The target was the ferredoxin subunit of a nitrite reductase or ring-hydroxylating dioxygenase from Halobacteria.

Target sequence: MTERYAIADVDEFDGDGSRVISEVEGQEIAVFRHEGEYYALANFCIHQAGPLCEGALSGSISTDEDGWDWVYDDEERYIVCPWHGWMFDIETGRSPKDERYAVPTYDAVVENGTVYAVR

Starting minibinder sequence: GKHRIKAKVKGTTIEAVKEDGEISLEITDKNGDSIELSPNASPDNLEEARKKLEKLAKKFGIEPHLEAESEEEIPWNLKVVIVLIIRKLKNQ

In silico complex, binder last:
Amino acid sequence: MTERYAIADVDEFDGDGSRVISEVEGQEIAVFRHEGEYYALANFCIHQAGPLCEGALSGSISTDEDGWDWVYDDEERYIVCPWHGWMFDIETGRSPKDERYAVPTYDAVVENGTVYAVR
Amino acid sequence: GKHRIKAKVKGTTIEAVKEDGEISLEITDKNGDSIELSPNASPDNLEEARKKLEKLAKKFGIEPHLEAESEEEIPWNLKVVIVLIIRKLKNQ
């Protein structure tokens, strides 16, 4: 059975790059606004259980396969854990360091000005 | 060919240069003080790389404690420090 949990009103977000963290049935879920869309993920870093979503949103640096063309992407879609700097994509929950590492994500749905996380 | 990253934010310049198959990054602050690092570390230069990374992080007040226990962690930790520097400068 799919359940929706109200997280925040859209008015609680102060533009793109903002976030709201809410507790739903004993779990902290963060909702980020990015480019007019909403993304929900667990406030839990898999590295050592740090408060992932209290960290900074950042861009990324990528390299080609031979490691010599570093490219900075300034789309601030990666949350950086404030404890040890592990990064996760807010949309997919996967780490660009190693895609085997991921945090739970949830669908975010907006209805009547309210953002819901869907389990 | 020659490839490099180049970014300038609030007078700070970040540039990557490749020479002889080696990539180096140079971060120059608005006062002209610079730090040069190699993203590719080895067992022979791990301690030097760690010290330079710590110096760079301290210079810009970067909060995560990015400890490197092995040379393979240096490229990742350097990427994290650089993106956090850029974000911090944009928010000034």

All structures and binding outcomes here are computer predictions of the interface, not measurements.

## Candidate 1: R87E

R87E reversed a charge on helix 2 of the starting design, which had no reliable pose and thus no assignable contacts. In this model, the edit appeared to leave the binder worse at binding the target. The pose remained uncertain, offering no explanation.

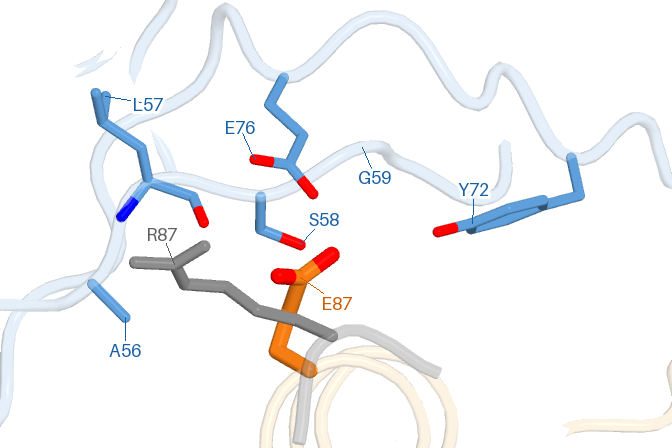
R87E with target Leu57, Ser58 and Glu76, showing the old side chain in gray, the new in orange and target residues in blue. Each close-up shows one of several predicted models, with close polar atoms joined by dashes; the text follows the consensus of the predictions, so the two can differ.

## Candidate 2: G1S + P39V + I82M

These edits changed the binder's loop residues Gly1 and Pro39 and its helix 2 residue Ile82, none with known partners. Together they were predicted to make it stick less tightly. No dependable pose emerged, and no single edit could be blamed.

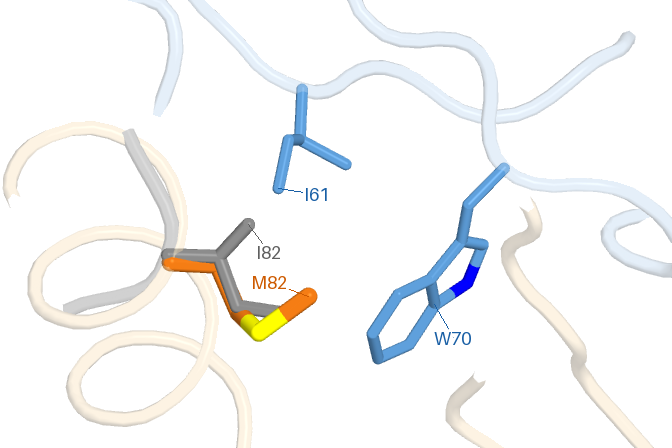
I82M with target Ile61 and Trp70.

## Candidate 3: K79I

K79I replaced a helix 2 lysine, its contacts unknown, with a branched hydrophobic residue. So edited, the binder was expected to bind less strongly. Its placement stayed unresolved, as did the cause.

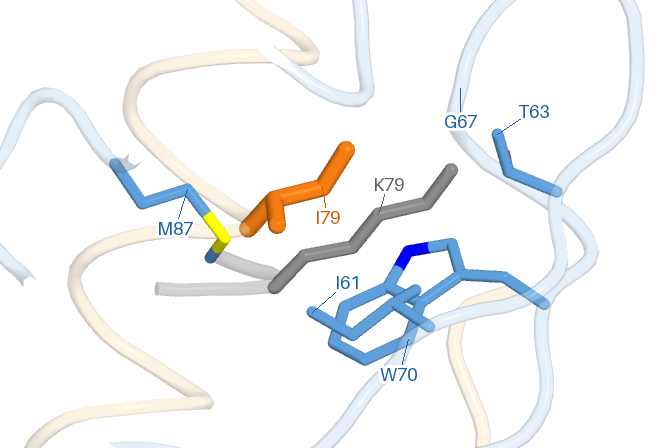
K79I with target Ile61, Thr63 and Trp70.

## Candidate 4: I5M + L84F + K90Y

This candidate altered binder Ile5 on strand 1 and Leu84 and Lys90 on helix 2, again without established contacts. The combination seemed to diminish predicted affinity. There was no trustworthy pose to interpret, and the start remained the working design.

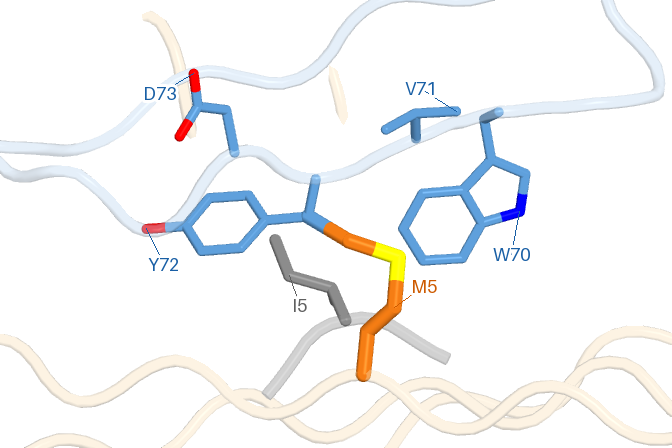
I5M, with the old binder laid onto the new pose, beside target Trp70 and Tyr72.

## Candidate 5: R4I + P64I + P75K

The edits replaced binder Arg4 on strand 1, Pro64 in a loop and Pro75 on helix 2, none with defined partners. The model indicated greatly improved binding, and this became the working design.

The binder now had a credible pose. Its Ile4 packed against target Trp70 and its Ile64 against target His84 and Gly85, while its Lys75 only grazed Trp70. The isoleucines may have supplied useful nonpolar surface, and removing the prolines may have relaxed the backbone, but no edit was tested alone.

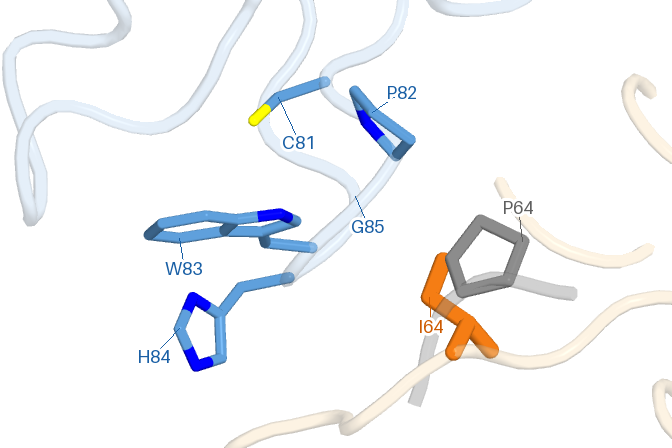
P64I with target Trp83, His84 and Gly85.

## Candidate 6: E73D

E73D shortened a helix 2 glutamate that formed a salt bridge with target Lys97. Predicted engagement of the target persisted essentially unchanged, and the edit was not kept. Aspartate preserved the bridge, suggesting that either acid could reach. Binder Lys79 lost its hydrogen bond to target Thr63 at no evident cost.

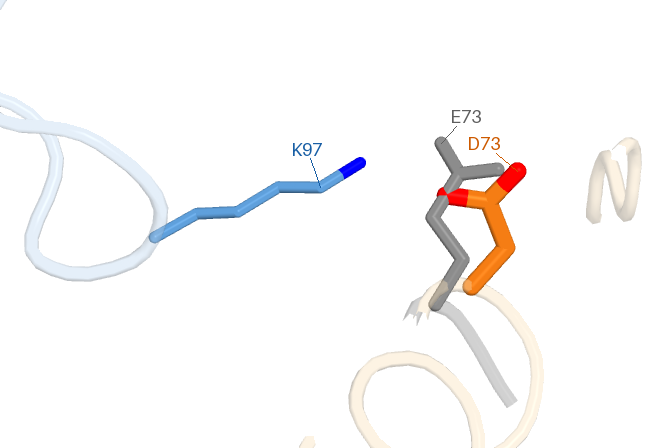
E73D with target Lys97.

## Candidate 7: I5L + K79L + V80H

Binder Ile5 and Lys79 both lay against target Ile61 and Trp70, with Lys79 also hydrogen-bonded to Thr63. Binder Val80, on helix 2, touched target Gly85. In this model, editing all three appeared to leave binding far worse, and the candidate was dropped.

The pose became unreliable. Histidine may have crowded the target backbone, or leucine may have lacked lysine's reach, but the effects could not be separated.

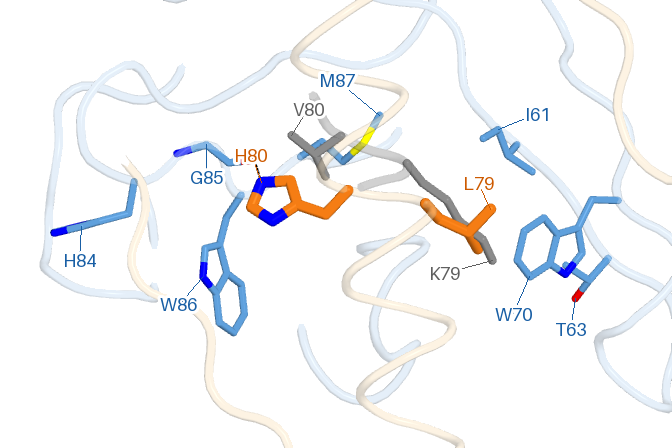
K79L + V80H with target Ile61, Thr63, Trp70 and Gly85.

## Candidate 8: W76Y

W76Y changed a helix 2 tryptophan resting on target Met87, Pro96 and Lys97. The binder was predicted to stick about as before, so tryptophan stayed.

Tyrosine retained the Met87 and Lys97 packing and hydrogen-bonded to the backbone of target Gly85 and Met87. The Pro96 contact and binder Lys79's bond to target Thr63 were lost. The new bonds plausibly offset the smaller ring.

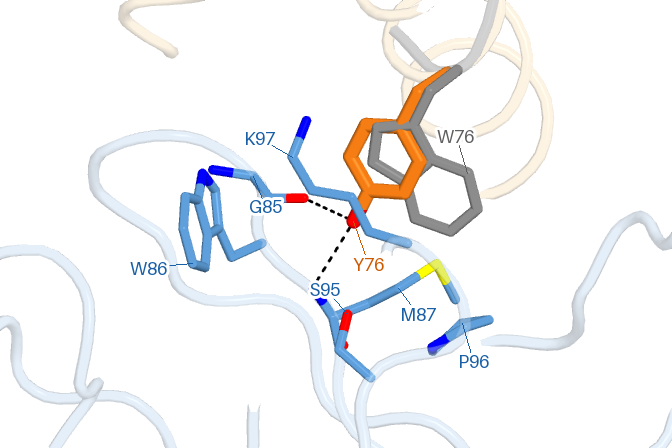
W76Y with target Gly85, Met87, Pro96 and Lys97.

## Candidate 9: I82L

I82L moved the branch point of a helix 2 side chain touching target Ile61. With this edit, the binder was expected to bind about as strongly, and the working design stood. Leucine met the same partner, so either shape apparently fitted.

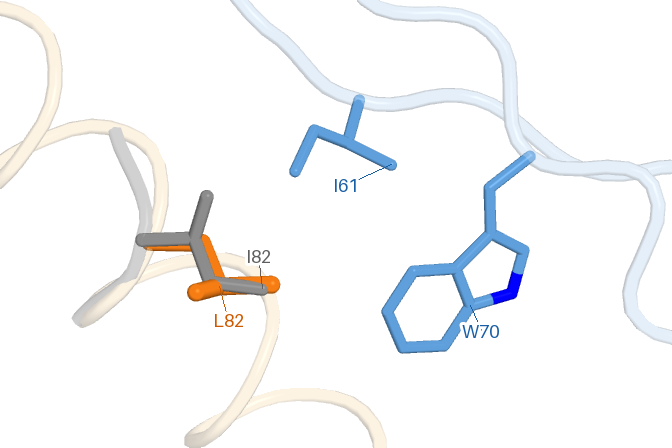
I82L with target Ile61 and Trp70.

## Candidate 10: I4L + K79L + I86M

Binder Ile4 contacted target Trp70, binder Lys79 met Ile61, Thr63 and Trp70, and Ile86 on helix 2 touched target Tyr72. The three edits seemed to diminish computed affinity sharply and were discarded.

No reliable pose remained. K79L was shared with candidate 7, making it a suspect, although other edits accompanied it both times.

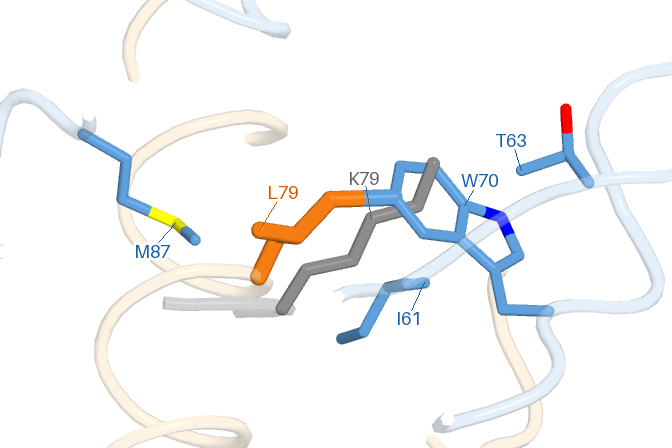
K79L with target Ile61, Thr63 and Trp70.

## Candidate 11: V83P

V83P replaced a helix 2 valine nestled against target Ser58, Gly59, Ser60, Ile61 and Tyr72. The model reported impaired binding, so valine was retained.

Proline kept all those partners except Ser58. Elsewhere, binder His65 and Trp76 gained hydrogen bonds to the target backbone, but binder Ile64 lost target His84 and binder Lys90 lost its salt bridge to target Glu76. Lacking an amide hydrogen, proline may have distorted the helix and shifted the interface.

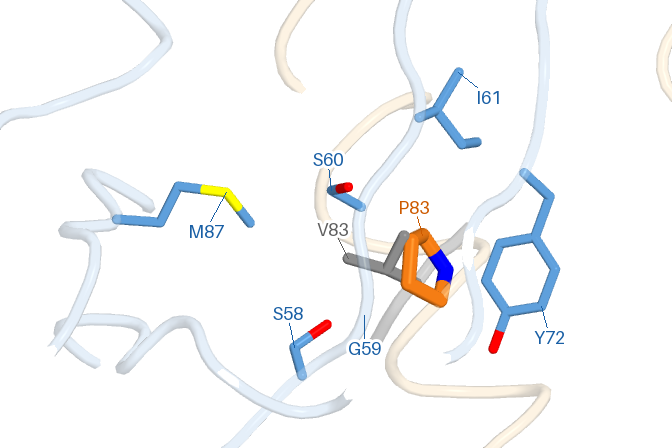
V83P with target Ser58, Gly59, Ser60, Ile61 and Tyr72.

## Candidate 12: W76Q

W76Q put glutamine in place of the binder ring covering target Met87, Pro96 and Lys97. Modelled engagement of the target waned, and the edit was rejected.

Glutamine found no lasting contact, and binder Lys79's bond to target Thr63 disappeared. Since tyrosine had been tolerated despite losing that same bond, the missing aromatic surface was the likelier cause.

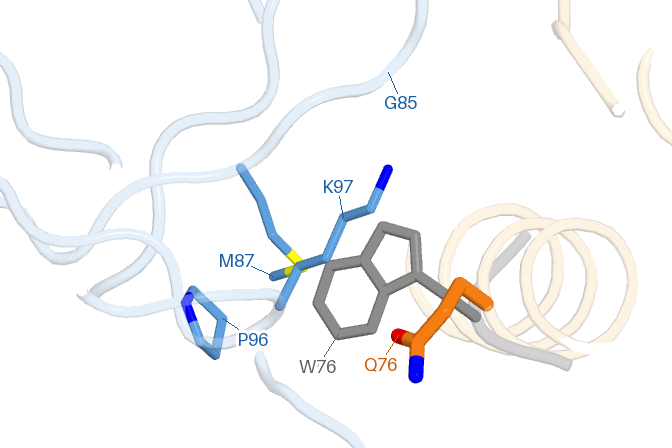
W76Q with target Met87, Pro96 and Lys97.

## Candidate 13: R87E

In the working design, Arg87 hydrogen-bonded to the backbone of target Leu57 and formed a salt bridge with target Glu76. In this model, R87E appeared to leave the binder better at binding, and it was carried forward.

Glutamate packed against target Leu57, Ser58 and Glu76, bringing two negative charges close, while binder Lys79 lost its bond to target Thr63. These contacts did not explain the gain. The same edit had hurt the starting design, so its effect evidently depended on the surrounding sequence.

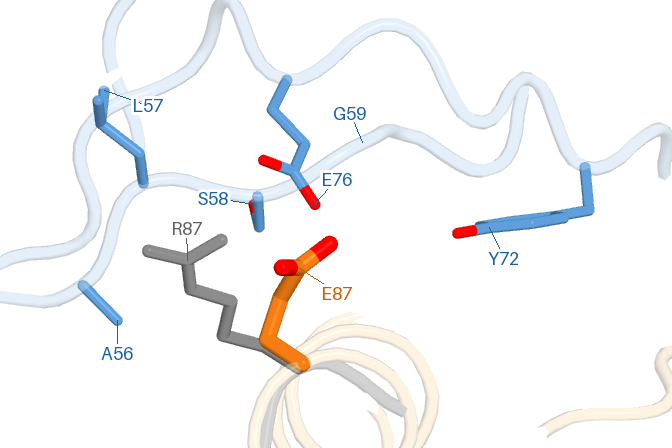
R87E with target Leu57, Ser58 and Glu76.

## Candidate 14: L66F

L66F enlarged a binder loop residue that only brushed target His84. The binder was predicted to stick much as before, and leucine stayed. Phenylalanine merely skimmed target His84 and Gly85, probably burying too little surface to matter. Binder Lys79's bond to target Thr63 returned without apparent benefit.

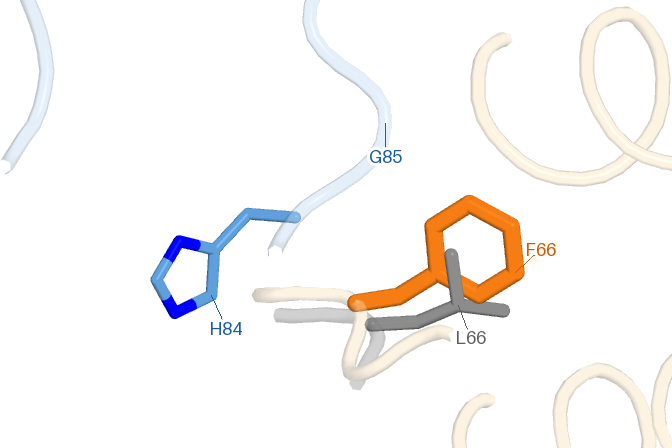
L66F with target His84 and Gly85.

## Candidate 15: I64V + K79E + I82Q

Binder Ile64 rested on target His84 and Gly85, binder Lys79 on target Ile61 and Trp70, and binder Ile82 on that same Ile61. With these edits, the binder was expected to bind far less strongly, and they were set aside.

The model could no longer place it reliably. An acid and an amide may have suited the nonpolar patch poorly, and valine may have thinned the loop packing, but their shares were unknown.

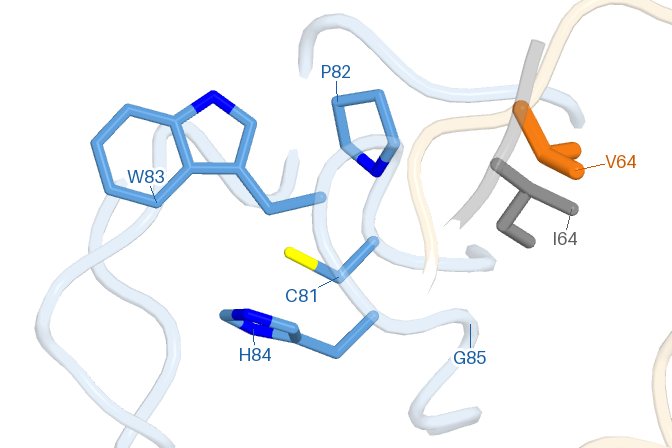
I64V with target Trp83, His84 and Gly85.

## Candidate 16: V83A

V83A trimmed the binder valine seated against target Ser58 through Ile61 and Tyr72. It seemed to diminish predicted affinity greatly and was not kept.

Alanine reached only Tyr72. Binder Ile5 lost target Ile61, binder Ile64 lost target His84, and binder His65 switched backbone partners. Valine's two methyl groups probably filled this site and helped seat the wider interface.

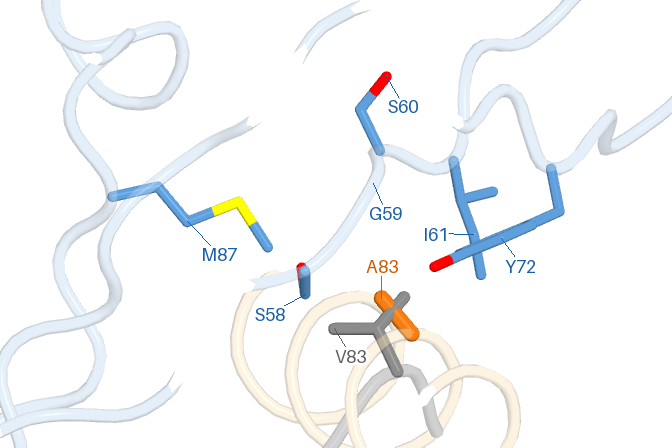
V83A with target Ser58, Gly59, Ser60, Ile61 and Tyr72.

## Candidate 17: I5M

I5M changed the strand 1 isoleucine, which now touched target Ile61 and Tyr72. The model indicated improved binding, and the edit joined the working design.

Methionine kept both partners and added target Trp70, which binder Ala16 also came to touch. Its longer, flexible chain probably fitted this patch better. In candidate 4, the same edit had been mixed with two others on a binder without a settled pose.

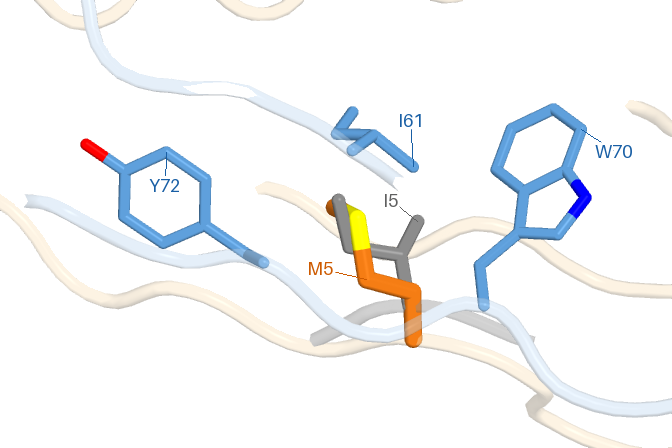
I5M with target Ile61, Trp70 and Tyr72.

## The final design and the target's preferences

Candidate 17 was the best overall, carrying R4I + I5M + P64I + P75K + R87E. It had a confidently modelled interface and was predicted to bind far better than the start.

Final sequence: GKHIMKAKVKGTTIEAVKEDGEISLEITDKNGDSIELSPNASPDNLEEARKKLEKLAKKFGIEIHLEAESEEEIKWNLKVVIVLIIEKLKNQ

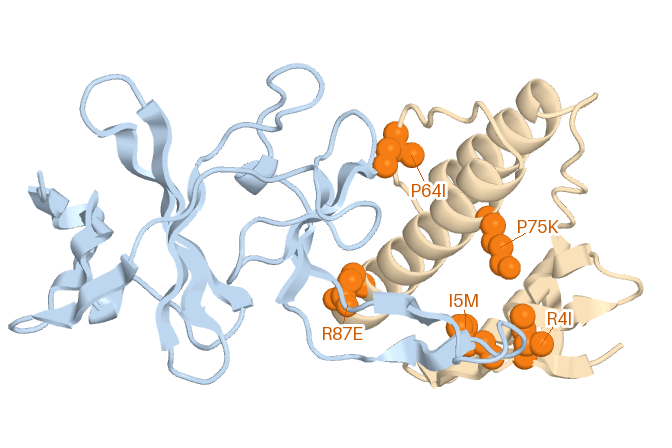
The final complex, with the target pale blue, the binder pale orange and side chains that differ from the start as orange spheres.

The predictions favored nonpolar cover over target Ile61, Trp70 and Tyr72, supplied by binder Ile4, Met5, Ile82 and Ile86 and probably the hydrocarbon stem of Lys79. Leucine also served at position 82. They favored binder Val83 against target Ser58 through Ile61, and an aromatic ring at binder position 76 against target Met87 and Lys97.

Around that core, the preferred design placed Ile64 against target His84 and Gly85, made backbone hydrogen bonds to target Trp70 and Trp83, and paired an acid at position 73 with target Lys97. Glutamate was favored at binder position 87 only once a pose was established, for unclear reasons.

The predictions argued against alanine or proline at binder position 83 and glutamine at 76. Every candidate that replaced binder Lys79 also fared worse, although only one changed it alone, and its hydrogen bond to target Thr63 appeared dispensable.